Editing a nanobody against a bacterial transposon-transfer assisting protein

The target is a bacterial transposon-transfer assisting protein, or possibly one domain of it, and the binder is a 125-residue nanobody.

Target sequence: MHTMFTVEESNLICIFAGESRNEAIGDIERALPYLEDTDMAELSGRVIGKLRDMTDEEFGQLELTEAE

Starting nanobody: QVQLQESGGGLVQAGGSLRLSCTTSGFTVNGFTISWFRQAPGEEREFVGAIMPVIDRTYYADSVKGRFTISRDNAKNTFYLQMNSLKTEDTAVYYCAALSLNLGLSYNAEDYLYWGQGTQVTVSS

The target's site combines a largely hydrophobic helical surface (I15, F16, A31, Y34), the charged D27 and R30, and loops that expose backbone at A17 and along L35, E36 and D37. Both chains are numbered sequentially, without an antibody scheme. Edited residues belong to the nanobody, and the residues they touch belong to the target. Every structure and binding outcome here comes from computation, not experiment. Each mutant is built on, and compared with, the best design so far, called the working design.

1. Y59->F removes the hydroxyl from a CDR2 tyrosine that hydrogen-bonds to the backbone of target I15. Predicted binding is about the same, and the starting design stays. F59 hardly reaches I15, and nanobody R57 loses its bond to the F16 backbone, so neither bond seems essential here.

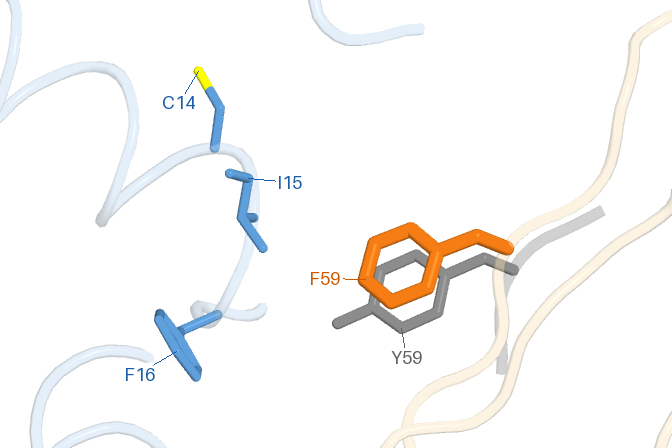
Y59->F beside target I15 and F16, with the old side chain gray, the new one orange and target residues blue. Each close-up shows one of several predicted models, with close polar atoms joined by dashes; the text counts only contacts that most of the models share.

2. N30->V puts a branched, nonpolar residue where a CDR1 asparagine rests against target Y34. The mutant is predicted to bind more weakly. No reliable pose emerges, so contacts cannot explain why.

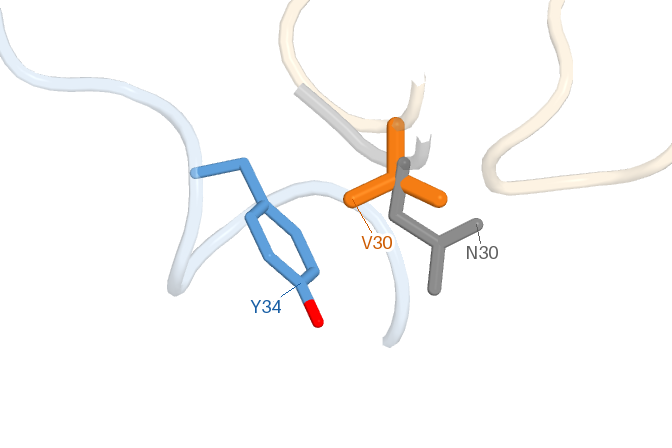
N30->V next to target Y34.

3. G104->L adds a side chain to a CDR3 glycine that only grazes target I15 and F16. This mutant is predicted to bind far more tightly and becomes the working design. L104 nestles among target L12, I15, F16 and M40, and nanobody Y107 gains a hydrogen bond to E66. Filling this hydrophobic patch probably outweighs some packing lost by nanobody V54 and L101.

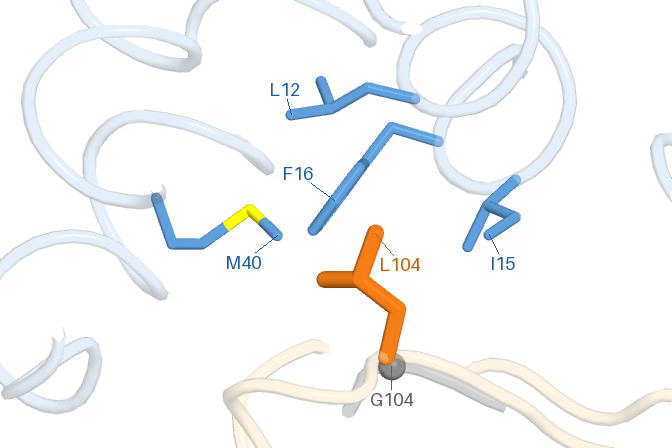
G104->L among target L12, I15, F16 and M40.

4. N30->Q lengthens the residue on target Y34, while N102->G strips a CDR3 asparagine that lies against L35 and D37 and hydrogen-bonds to the E36 and D37 backbone. The pair is predicted to bind more weakly. Q30 still meets Y34, but G102 loses both bonds, a plausible cause that this double edit cannot isolate.

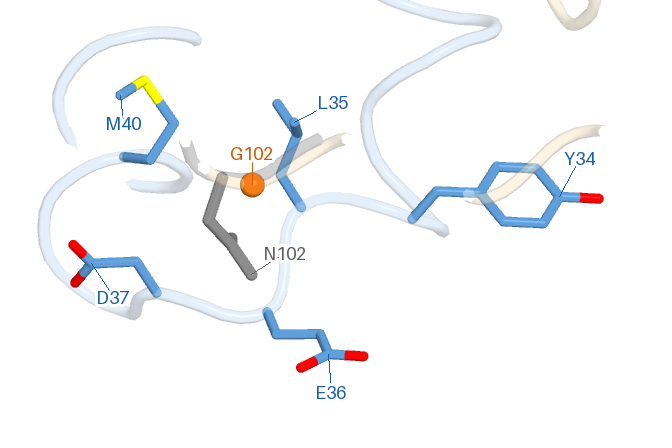
N102->G beside target L35, E36 and D37.

5. V54->N and I55->V alter CDR2 neighbors, the first touching target A31 and Y34, the second F16 and D27. Together they are predicted to make the nanobody bind far more weakly, with no dependable pose. Both reduce hydrophobic surface, and either may be responsible.

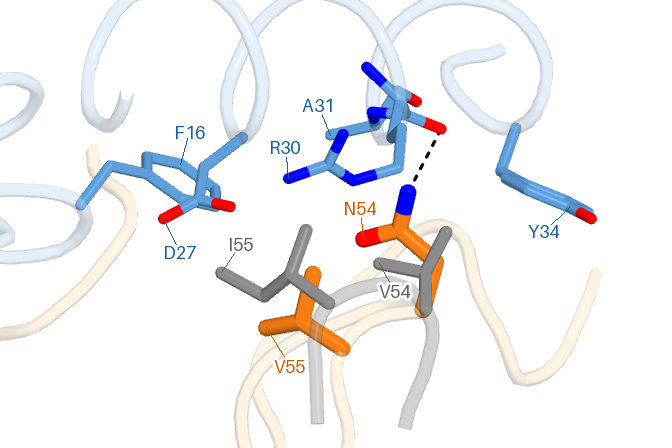
V54->N and I55->V with target F16, D27, A31 and Y34.

6. V54->W enlarges the valine on target A31 and Y34, and L104->R replaces the leucine among L12, I15, F16 and M40. This mutant is predicted to bind far more weakly and cannot be placed with confidence. A buried charge at 104 is a likely cost, though the tryptophan may also crowd the helix.

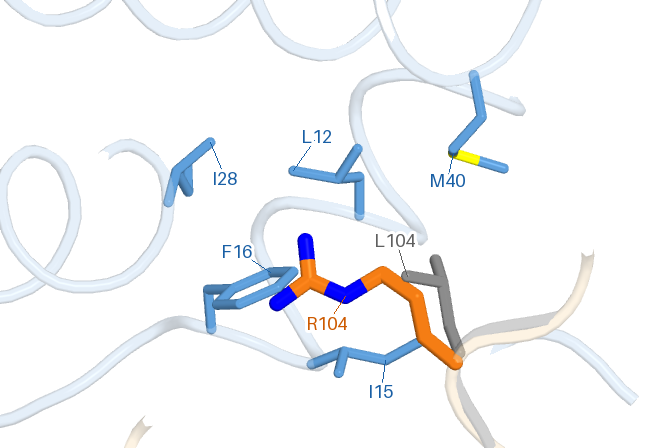
L104->R laid onto the working design's pose, near target L12, I15, F16 and M40.

7. N102->S shortens the asparagine that holds the backbone of target E36 and D37. Predicted binding hardly changes, and N102 stays. Serine packs less but keeps both bonds, suggesting that they matter more than bulk. The bond from nanobody Y107 to E66 disappears without evident cost.

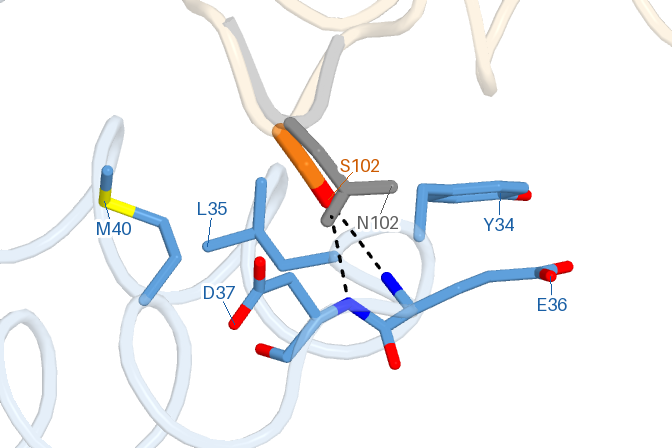
N102->S at target L35, E36 and D37.

8. T28->D places a negative charge where a CDR1 threonine just brushes target Y34. The mutant is predicted to bind about as tightly, and the edit is not kept. D28 is similarly peripheral, which probably explains the tolerance.

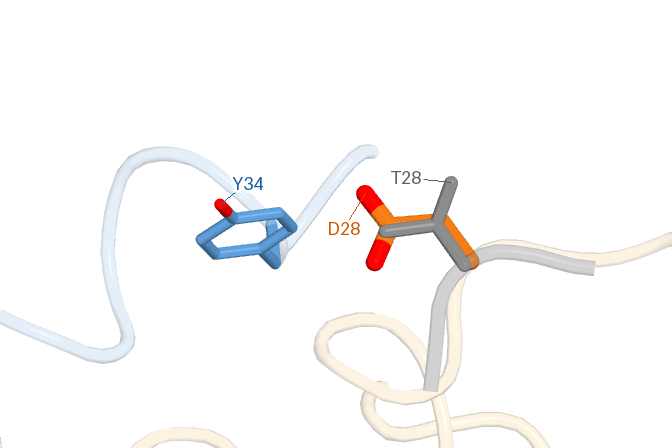
T28->D near target Y34.

9. N102->E swaps the neutral residue on target L35, E36 and D37 for an acidic one. The resulting nanobody is predicted to bind more weakly. E102 keeps the backbone bonds, but its charge sits close to the acidic E36 and D37, making repulsion the likely penalty.

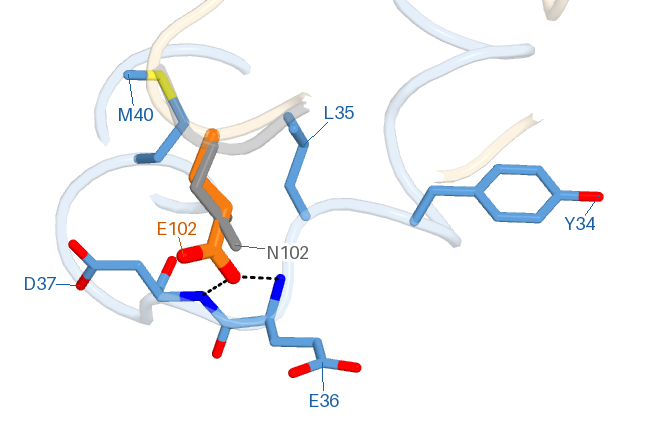
N102->E alongside target L35, E36 and D37.

10. V54->I adds a carbon against target A31 and Y34, and I55->V removes one against F16 and D27. The combination is predicted to bind more weakly. Both new residues reach target R30, but V55 leaves F16. That loss may matter, although neither edit is tested alone.

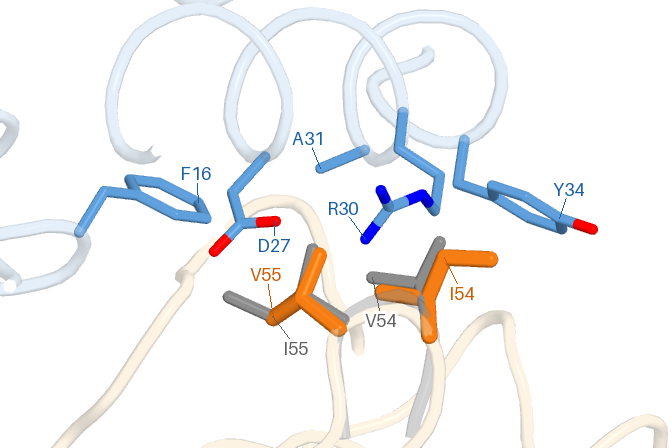
V54->I and I55->V facing target F16, D27, R30, A31 and Y34.

11. M52->R replaces the CDR2 methionine lying on target F16. With arginine, the nanobody is predicted to bind far more weakly. There is no trustworthy pose to inspect, but a charged group probably suits this nonpolar surface poorly.

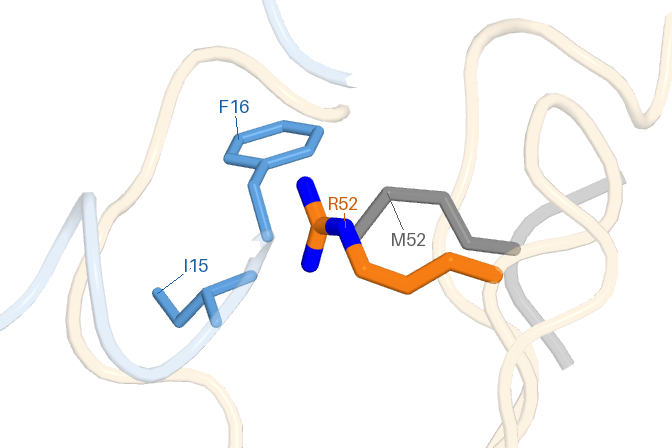
M52->R laid onto the working design's pose, beside target I15 and F16.

12. N102->W puts a large ring in place of the asparagine bonded to the target's E36 and D37 backbone. The mutant is predicted to bind more weakly. W102 rests on T38 instead and makes neither bond, perhaps because it is too bulky to fit against the loop.

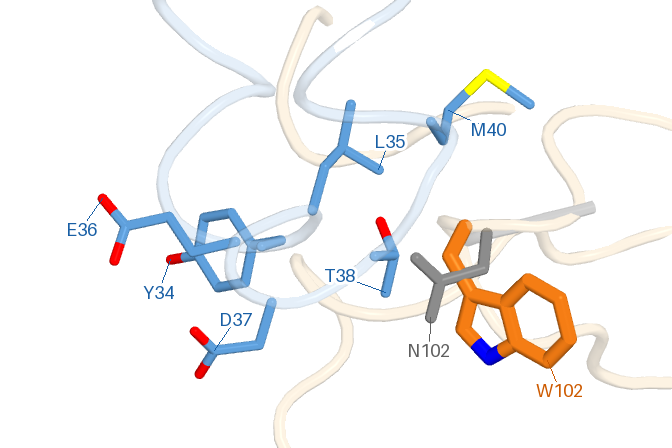
N102->W near target E36, D37 and T38.

13. L101->V shortens a CDR3 leucine that contacts target L35. This nanobody is predicted to bind far more weakly. V101 touches Y34 instead, and the bond from nanobody Y107 to E66 is lost. Since mutant 7 sheds that bond harmlessly, lost reach toward L35 is the likelier cause.

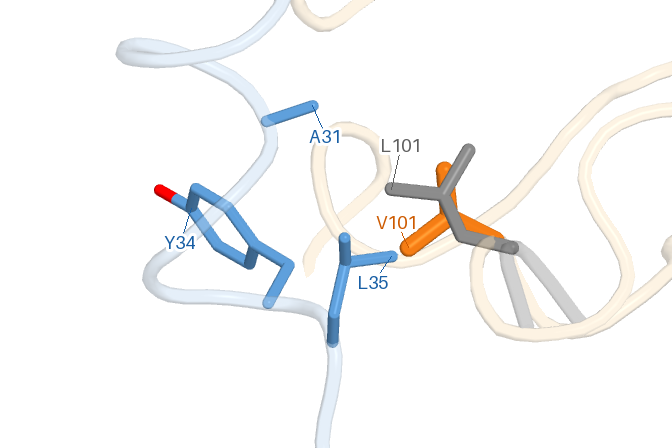
L101->V with target A31, Y34 and L35.

14. V54->A trims the valine on target A31 and Y34, while L104->N makes the residue among L12, I15, F16 and M40 polar. The double mutant is predicted to bind more weakly. Its pose shifts, with A54 keeping only Y34 and N104 merely skimming I15 and M40. Lost hydrophobic packing at either position could account for this.

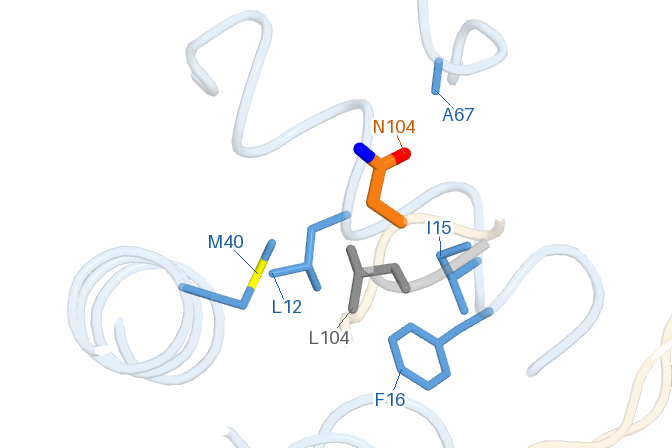
L104->N amid target L12, I15, F16 and M40.

15. N30->F and N102->H put rings in place of the asparagines on target Y34 and on the E36 and D37 backbone. The mutant is predicted to bind more weakly. F30 stays on Y34, while H102 trades the bonds for contact with T38. This echoes mutant 12, though F30 may contribute too.

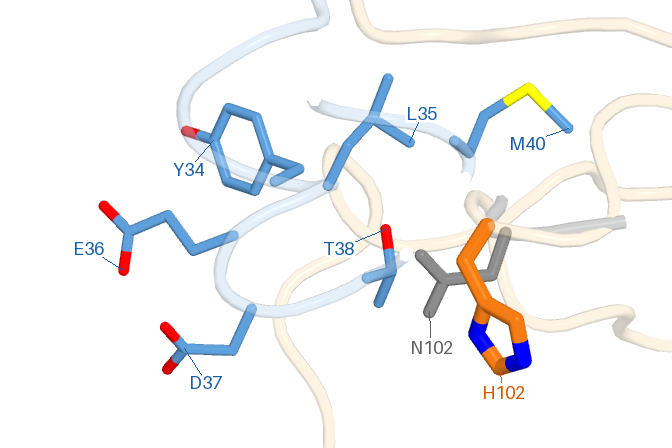
N102->H beside target E36, D37 and T38.

16. G31->Y adds a ring to a CDR1 glycine that scarcely meets target Y34, and R57->K replaces a CDR2 arginine bonded to the F16 and A17 backbone. The pair is predicted to bind more tightly, and both edits join the working design. Y31 lies against Y34 and E36, K57 leans on F16 and keeps the A17 bond, and nanobody N30 gains a hydrogen bond to Y34. Fuller coverage of Y34 may help, but the two edits' contributions cannot be separated.

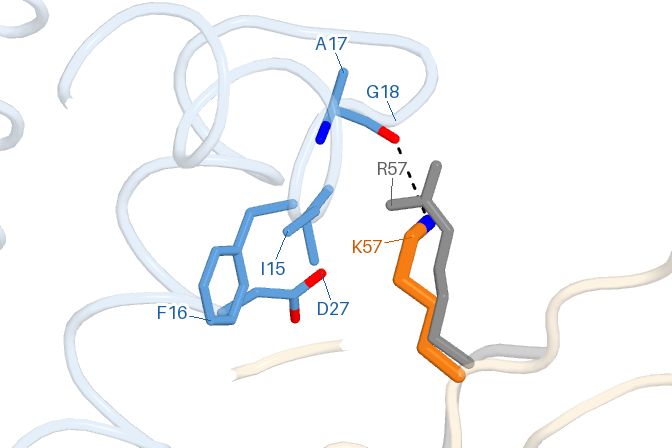
R57->K near target F16, A17 and G18.

17. N30->R replaces the asparagine that now both touches and hydrogen-bonds to target Y34. The mutant is predicted to bind far more weakly, and its pose is uncertain. A long, charged side chain may not fit where the compact amide does.

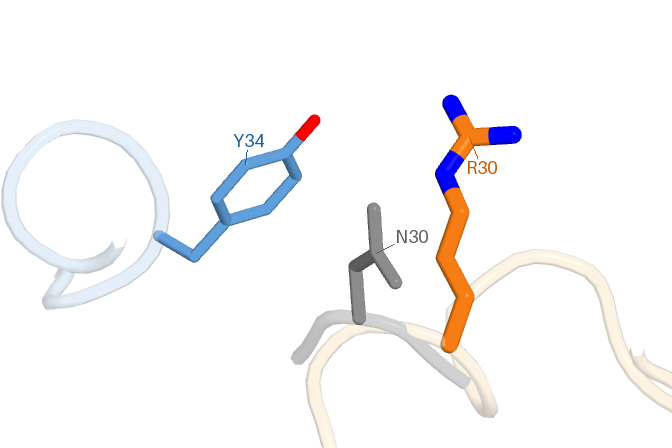
N30->R laid onto the working design's pose, next to target Y34.

18. L104->D substitutes an acid for the leucine among target L12, I15, F16 and M40. Here the nanobody is predicted to bind far more weakly, without a credible pose. Burying a charge is probably costly, consistent with the mutants carrying arginine or polar asparagine here.

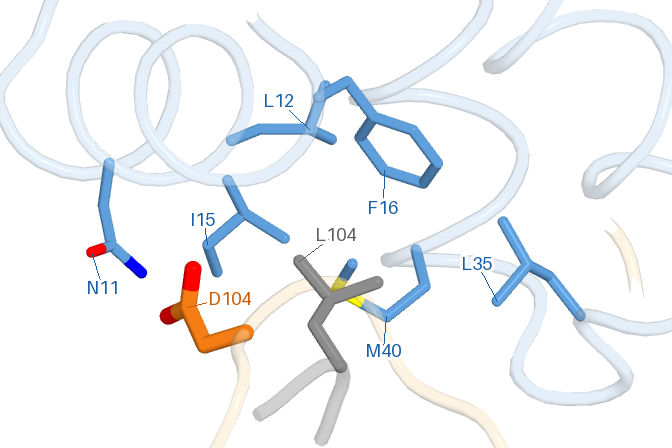
L104->D laid onto the working design's pose, among target L12, I15, F16 and M40.

19. K57->V replaces the lysine that rests on target F16 and bonds to the A17 backbone. This mutant is predicted to bind far more weakly. No convincing pose is available, but valine lacks the reach and the side-chain hydrogen-bond donors that lysine and arginine share, which may explain the drop.

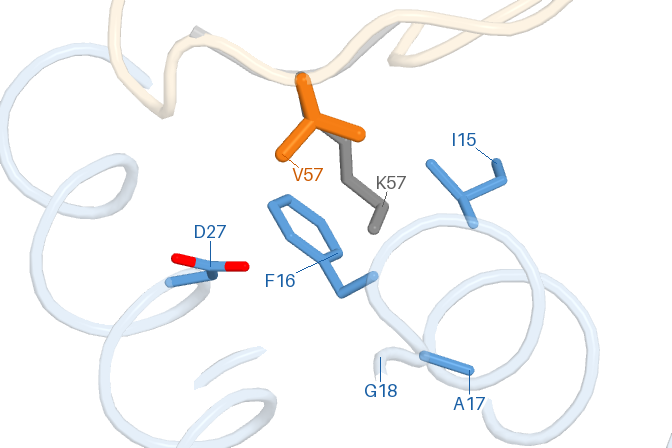
K57->V laid onto the working design's pose, by target F16, A17 and G18.

The best design carries G31->Y, R57->K and G104->L. It is predicted to bind far more tightly than the start, with moderate confidence in its modelled interface.

Final nanobody: QVQLQESGGGLVQAGGSLRLSCTTSGFTVNYFTISWFRQAPGEEREFVGAIMPVIDKTYYADSVKGRFTISRDNAKNTFYLQMNSLKTEDTAVYYCAALSLNLLLSYNAEDYLYWGQGTQVTVSS

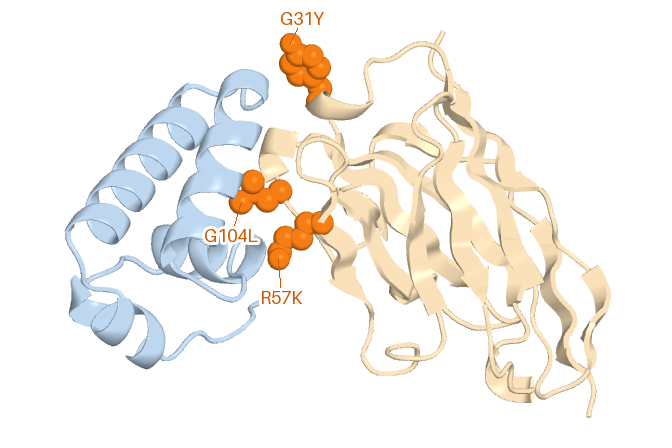
The final complex, with the target pale blue, the nanobody pale orange and the side chains from G31->Y, R57->K and G104->L as orange spheres.

The predictions favor a hydrophobic center, above all nanobody L104 in the patch formed by target L12, I15, F16 and M40. Around it, they favor nonpolar M52 and I55 on target F16, V54 on A31 and Y34, and a leucine at 101 to reach L35. At the edges, they favor a small, neutral hydrogen-bonding residue at 102 for the E36 and D37 backbone, a long donor at 57 for the A17 backbone, and asparagine at 30 against Y34. Tyrosine at 31 is favored in combination with lysine at 57, while positions 28 and 59 tolerate the edits tried. The changes to avoid are charge at 52 or 104, valine at 57 or 101, valine or arginine at 30, and acidic or bulky residues at 102.